The site on UPF0235 protein DVB33_08995, from a Verrucomicrobiota bacterium, poses a problem of mixed chemistry. Its strands and neighboring loops set positively charged arginine and lysine side chains among polar threonines and glutamines and a scattering of hydrophobic residues, so a binder faces charge, hydrogen-bonding groups and greasy surface all at once. Every structure and binding outcome described here is a computed estimate, with no experimental test behind it.

Target sequence, possibly a single domain of the protein: MHDRKNHPSNDSSNGVTRPSLPPPAFITTQADGVTLAIKLQPRASKNEIGESLGCQLRVKVTAAPVDSAANEALLHLLAETLDHPRSKMELIRGHTARQKIVKIYGITAAAIAQRLVGE

Starting binder, a 63-residue minibinder: SLKMEAYRVLDAYDAYVEERYGGEYDEEIMRAYLRVLAAGDDEEELRRELREFRRLFARFRRQ

This is the structural model for those sequences.
Amino acid sequence: MHDRKNHPSNDSSNGVTRPSLPPPAFITTQADGVTLAIKLQPRASKNEIGESLGCQLRVKVTAAPVDSAANEALLHLLAETLDHPRSKMELIRGHTARQKIVKIYGITAAAIAQRLVGE
Amino acid sequence: SLKMEAYRVLDAYDAYVEERYGGEYDEEIMRAYLRVLAAGDDEEELRRELREFRRLFARFRRQ
């Protein structure tokens, strides 16, 4: 509710200095959302967000990349890490591959970068 | 169709990178990749972005 972009304004969820840093290479703003370029690391001991590597965000999953369970684990982990609804996320490429593209609606690239880089 | 051709080209890139580089994308090519996806059904934009992606992919494979 509130407008100011404040919403921006400003609850603490807007915690980065937004204009001074370029977004990470794995994040791309689209007209109606943001995409993340993901590289899955399968057969990991647990599901967790890893580090960016080049233009991809590494994400560890316990399942094989071909498995729908891996896709759901990825989306659930992103939703939880970003504090953003799973229903606003869609896997758009790489359903059976380690290279995946996730599209997320209703969040800015800056907010994603804050959550994933700032820990 | 052009859209089907574009997706086939993106699939070829995905397979090439997966086989040779463990799925690591080049940043410049990844940006072009995403522009191809964002073009959607706009055939003129799709043709333009696909041409640029093919150019980048060809250069990358030369390495």

The binder meets the target with two helices and the loop between them. On helix 1, Asp11 and Asp14 form salt bridges with target Arg93, and Glu18 pairs with target Arg98. The loop, from Gly22 to Tyr25, makes backbone hydrogen bonds with target Lys39 and Gln56. Helix 2 lays Met30, Leu34 and Leu37 against the strands. Each round modifies the current lead, the best design up to that point, and is compared with it. Replacements always refer to the binder.

Round 1 makes the replacement L34T in helix 2, where leucine rests against target Thr28 and Ile101. The change is predicted to be advantageous and becomes the current lead. Thr34 keeps the contact with Thr28 but gives up Ile101. A shorter side chain, branched close to the backbone, may fit more comfortably beside the target's threonine.

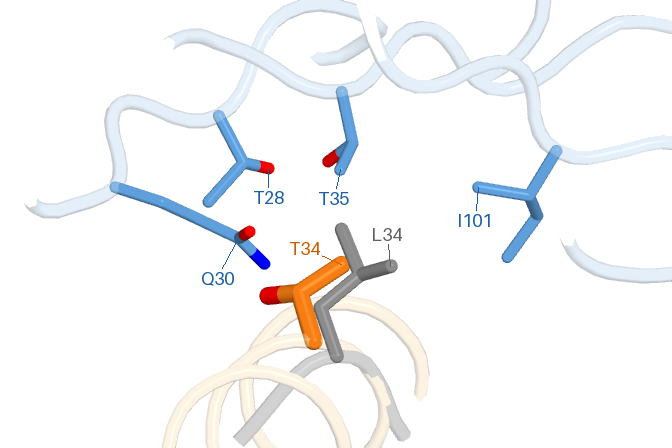
L34T beside target Thr28, Gln30, Thr35 and Ile101, with the old side chain in gray, the new one in orange and target residues in blue. Only one of the repeated predictions is pictured each time, with dashes for its possible hydrogen bonds; the discussion ignores those that don't recur across predictions.

Round 2 tests E18R, at the helix 1 glutamate that forms a salt bridge with target Arg98. Predicted affinity is far lower, and no reliable binding pose emerges. The likely cause is that the charge reversal removes an attraction and sets one positive side chain against another.

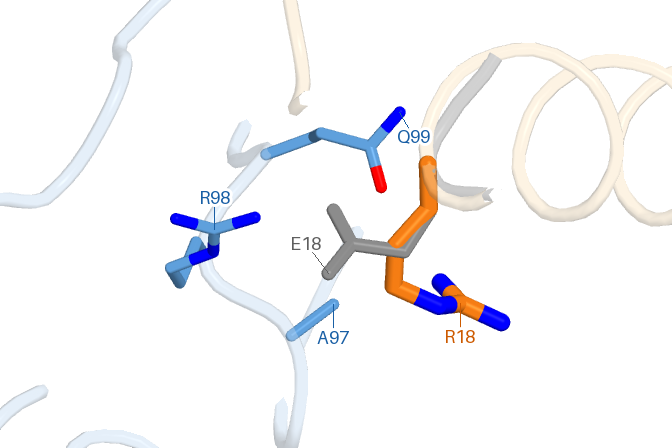
E18R overlaid on the earlier pose, near target Ala97, Arg98 and Gln99.

In round 3, D14P replaces the aspartate that pairs with target Arg93 and also has a backbone-mediated hydrogen bond with Gln99. The variant scores far below the current lead, and its placement on the target is uncertain. Proline has no charge to offer the arginine, and its lack of an amide hydrogen may also disturb helix 1.

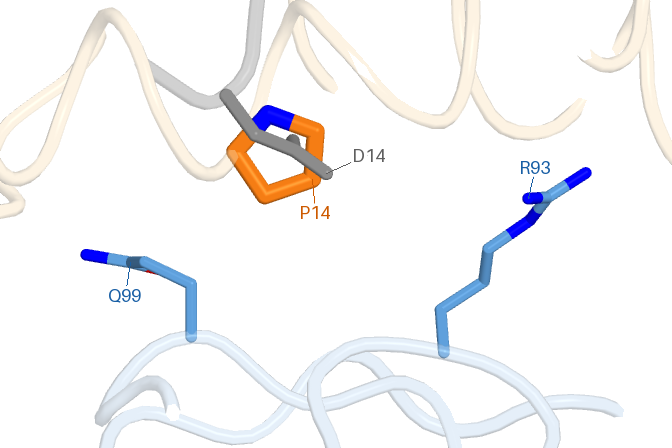
D14P with target Arg93 and Gln99.

Round 4 introduces L10Y, where the helix 1 leucine lies against target Arg93. This design is expected to be a much weaker binder, and the modeling settles on no dependable pose. Arginine has a hydrocarbon stem that leucine can cover, and a broad, rigid ring may be too bulky for that space.

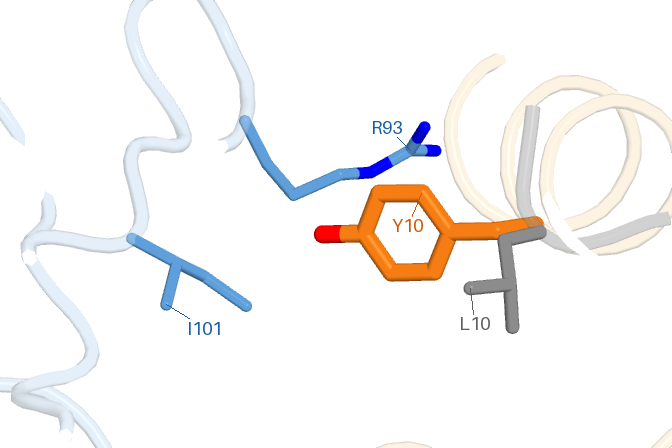
L10Y superimposed on the earlier pose, with target Arg93 and Ile101.

Round 5 brings Y33R to helix 2, where tyrosine hydrogen-bonds to target Arg93 and leans on Ile101. The replacement is predicted to be severely damaging, leaving no well-defined complex. It probably fails by putting a positive charge beside Arg93 while removing the ring that covers the isoleucine.

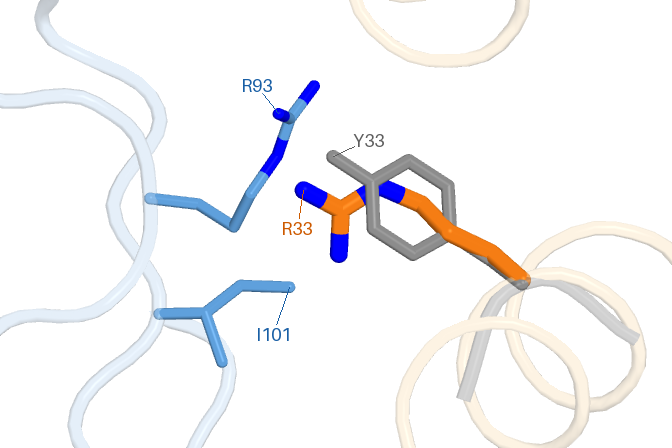
Y33R placed on the earlier pose, next to target Arg93 and Ile101.

The replacement in round 6 is G22I, at a loop glycine with backbone hydrogen bonds to target Lys39 and Arg98. The variant is predicted to bind much more weakly. Ile22 only grazes Lys39, and other backbone hydrogen bonds disappear too, from binder Asp14 to target Gln99 and from binder Gly23 and Tyr25 to target Gln56. Glycine can adopt backbone angles that isoleucine cannot, so the loop may lose the shape these bonds require.

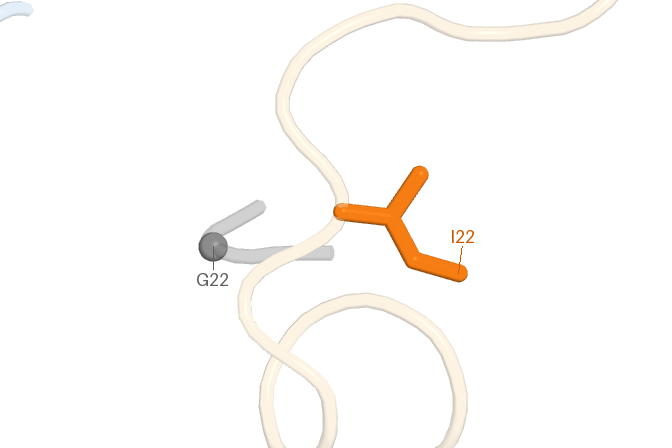
G22I with the earlier binder overlaid on the new pose, and no target residue near enough to draw.

Round 7 tries A38Y, at a helix 2 alanine that sits against target Gln30. Predicted affinity is lower. Tyr38 reaches target Thr35, Ile92 and Lys103 as well as Gln30, but binder Met30 loses its contact with target Ile101. The large ring may prop the helix away from the strands, a reminder that touching more of the target need not mean a better fit.

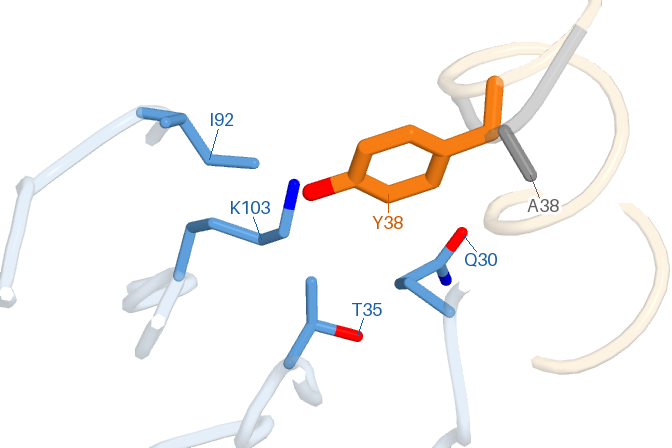
A38Y among target Gln30, Thr35, Ile92 and Lys103.

In round 8, L37T changes the helix 2 leucine that nestles against target Arg93 and Ile101. The result scores below the current lead. Thr37 loses those contacts and merely brushes target Gln30 and Ile92. Threonine seems too short and polar to fill the space between the arginine's stem and the isoleucine.

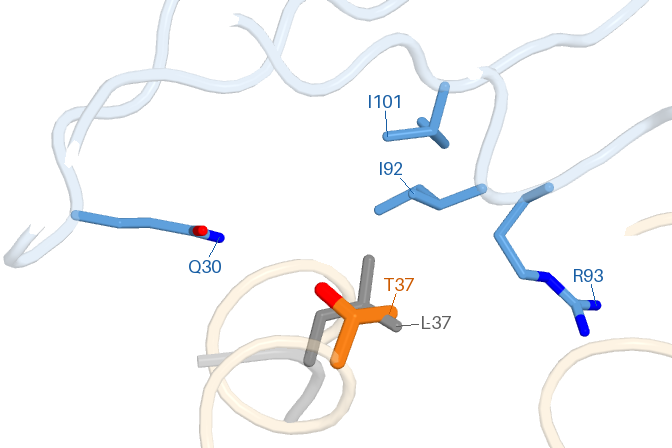
L37T with target Gln30, Ile92, Arg93 and Ile101.

Round 9 combines Y7E and E18R on helix 1, where Tyr7 has only a glancing contact with target Arg93 and Glu18 pairs with target Arg98. Together they are predicted to be severely damaging. The binder shifts, with Glu7 still at the fringe of Arg93 and Arg18 skimming target Thr96 and Ala97. Binder Leu37 gains a backbone hydrogen bond to target Gln30, but those to Gln99 and Gln56 are lost. Since E18R alone scores so poorly, it could account for the whole decline.

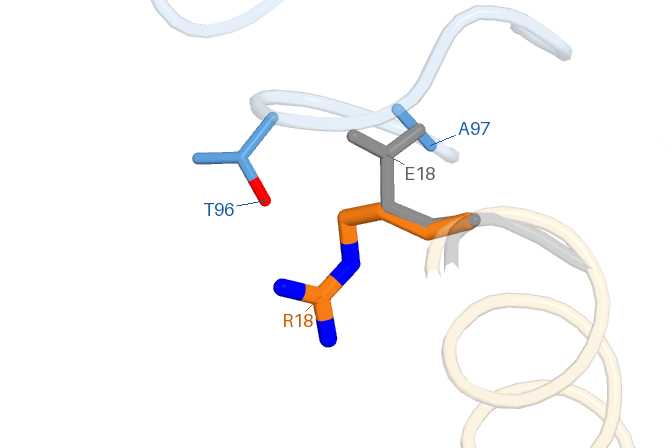
E18R near target Thr96 and Ala97, with the earlier binder overlaid on the new pose.

Round 10 applies Y7E alone, at the tyrosine on the edge of target Arg93. This variant is predicted to bind more tightly and takes over as the current lead, so it now carries Glu7 and Thr34. The glutamate is just as peripheral as the tyrosine, and direct contacts do not explain the gain. Extra negative charge near the arginine may help at a distance. The comparison also points to E18R as the problem in round 9.

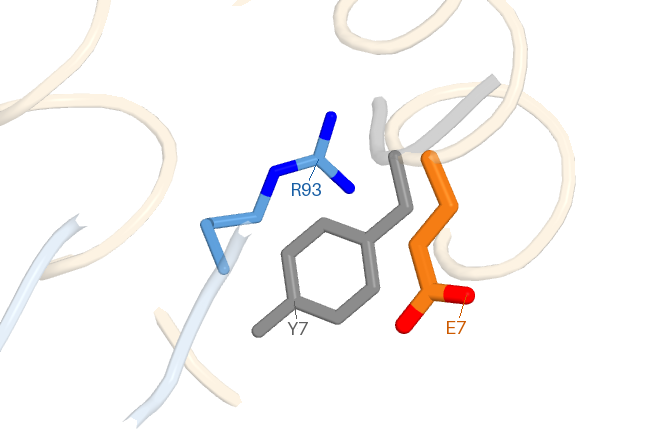
Y7E alongside target Arg93.

Round 11 makes E18Q, exchanging the salt-bridge partner of target Arg98 for a neutral residue of similar size. The design is expected to be a far weaker binder. Gln18 makes only faint contact with target Ala97 and Arg98, and binder Met30 comes away from target Ala37. With both glutamine and arginine faring badly here, the negative charge itself appears to matter.

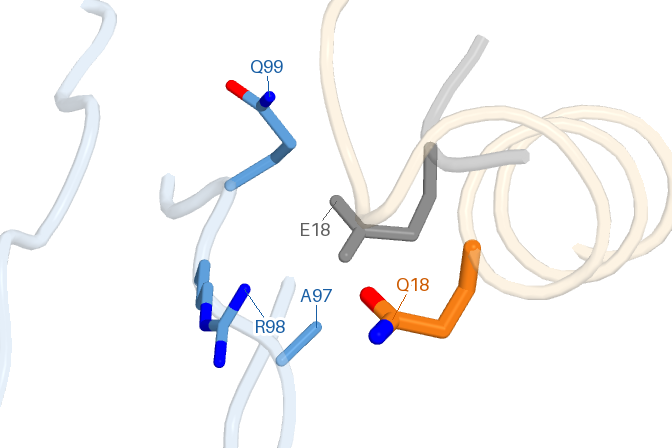
E18Q with target Ala97, Arg98 and Gln99.

In round 12, L10M replaces the leucine that covers part of target Arg93. The change is predicted to be tolerated, scoring about level with the current lead, and is not carried forward. Met10 rests on Arg93 in the same way, and binder Leu37 picks up a contact with target Ile92. Set against the tyrosine result, this suggests the position accepts a medium-sized aliphatic side chain.

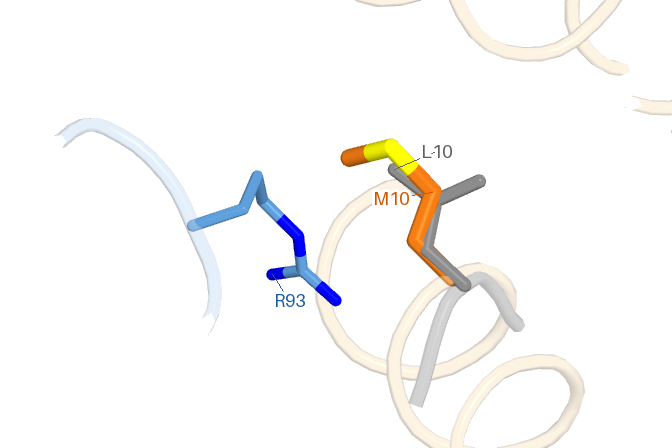
L10M next to target Arg93.

Round 13 pairs M4E with T34I. Met4, on helix 1, has no persistent contact with the target, while Thr34 lies against target Thr28 and has a backbone hydrogen bond with Gln30. Predicted affinity is higher, and both replacements join Glu7 in the current lead. Glu4 likewise stays clear of the target, and Ile34 keeps the Thr28 contact, although the bond to Gln30 and the contact between binder Ala38 and Gln30 are gone. Added negative charge could help, as could a more hydrophobic side chain that retains threonine's branching, but neither replacement is tested alone.

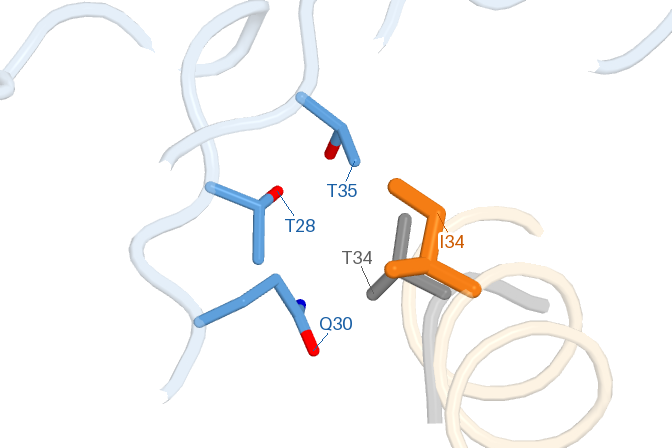
T34I with target Thr28, Gln30 and Thr35.

Round 14 tests D14H, at the aspartate linked to target Arg93 and Gln99. It scores far below the current lead and yields no trustworthy pose. Histidine is larger and mostly neutral, so it presumably cannot stand in for a carboxylate beside the arginine.

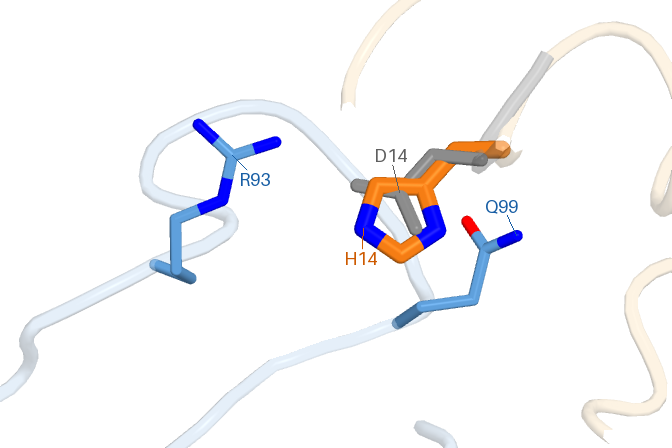
D14H overlaid on the earlier pose, beside target Arg93 and Gln99.

Round 15 gives the same partner of Arg93 and Gln99 a small polar side chain, with D14S. This variant is predicted to bind far more weakly. Ser14 has only slight contact with Gln99, and binder Gly22 loses its bond to target Arg98. New contacts, including a hydrogen bond from binder Glu18 to target Gln99, do not compensate. Proline, histidine and serine differ widely in shape but all lack aspartate's charge, making the lost salt bridge the simplest shared explanation.

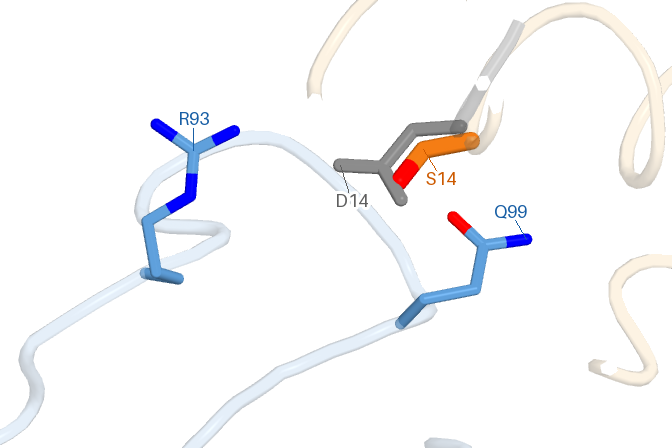
D14S with target Arg93 and Gln99.

Round 16 makes D26W and E27N where the loop meets helix 2. Asp26 lightly touches target Cys55, and Glu27 sits firmly against it. The pair is predicted to be strongly damaging. Trp26 remains marginal despite its size, and Asn27 only skims target Ala25 and Cys55. Despite some new contacts elsewhere, binder Asp14 and Gly22 lose their backbone hydrogen bonds to target Gln99 and Arg98. Removing two acids near a basic surface or disturbing the start of the helix could be responsible, and the two effects cannot be assigned to either replacement.

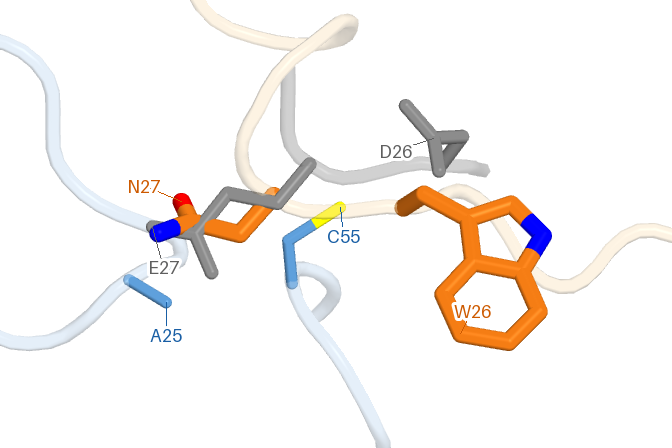
D26W and E27N near target Ala25 and Cys55.

In round 17, V17Q alters a helix 1 valine that just reaches target Gln99. Predicted affinity is much lower. Gln17 presses against Gln99 and the pose moves. Binder Glu18 and Tyr25 find new hydrogen bonds to the target backbone, but the backbone bonds of binder Asp14, Gly22 and Gly23 to target Gln99, Arg98 and Gln56 break. The longer side chain may wedge the partners out of alignment.

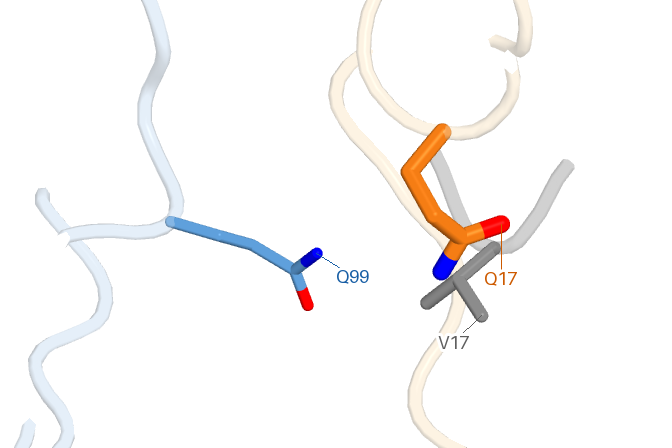
V17Q beside target Gln99.

Round 18 introduces G23Y, at the loop glycine with a backbone hydrogen bond to target Gln56. The variant is expected to be a much weaker binder. Tyr23 finds no lasting target contact, and although binder Glu18 and Tyr33 gain contacts, the backbone bonds from binder Gly22 to target Lys39 and Arg98 and from binder Asp14 to target Gln99 vanish. As at position 22, a bulky residue probably changes the shape of the turn.

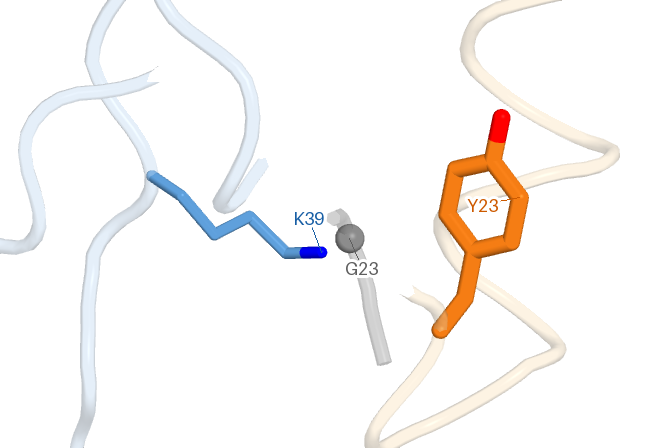
G23Y near target Lys39, with the earlier binder superimposed on the new pose.

The best design overall comes from round 13 and differs from the start by M4E, Y7E and L34I. It scores far above the starting binder, with a confidently modeled interface that keeps the original salt bridges and also includes hydrogen bonds from binder Arg31 to target Thr28 and the Ala25 backbone.

Final binder: SLKEEAERVLDAYDAYVEERYGGEYDEEIMRAYIRVLAAGDDEEELRRELREFRRLFARFRRQ

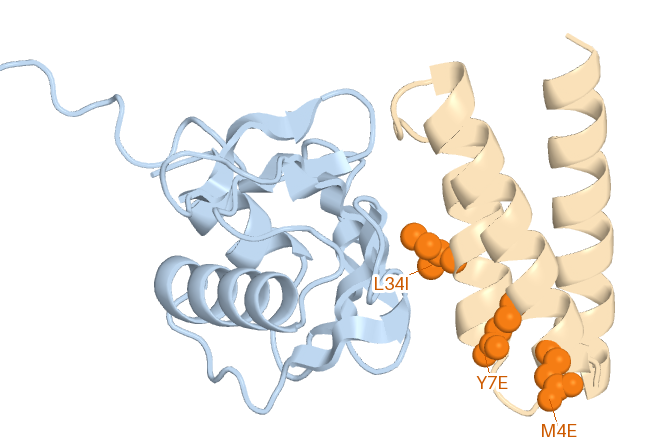
The final complex, with the target in pale blue, the binder in pale orange and side chains that differ from the start as orange spheres.

The predictions favor a binder that meets this target's arginines with acids, above all binder Asp14 facing target Arg93 and binder Glu18 facing target Arg98. Binder Asp11 and Glu24 add salt bridges to target Arg93 and Lys39, though neither is varied here. Around Arg93, the models prefer leucine or methionine at binder position 10, tyrosine at 33 and leucine at 37, with glutamate at the outlying position 7. They favor glycines at 22 and 23 for the loop's backbone hydrogen bonds, and compact residues at 17 and 38. Position 34, against target Thr28, does well with threonine, or with isoleucine in the company of Glu4. The changes to avoid, by these predictions, are positive charge opposite the arginines, neutral substitutes for Asp14 or Glu18, the combined loss of Asp26 and Glu27, and added bulk that gains local contact at the cost of the wider fit.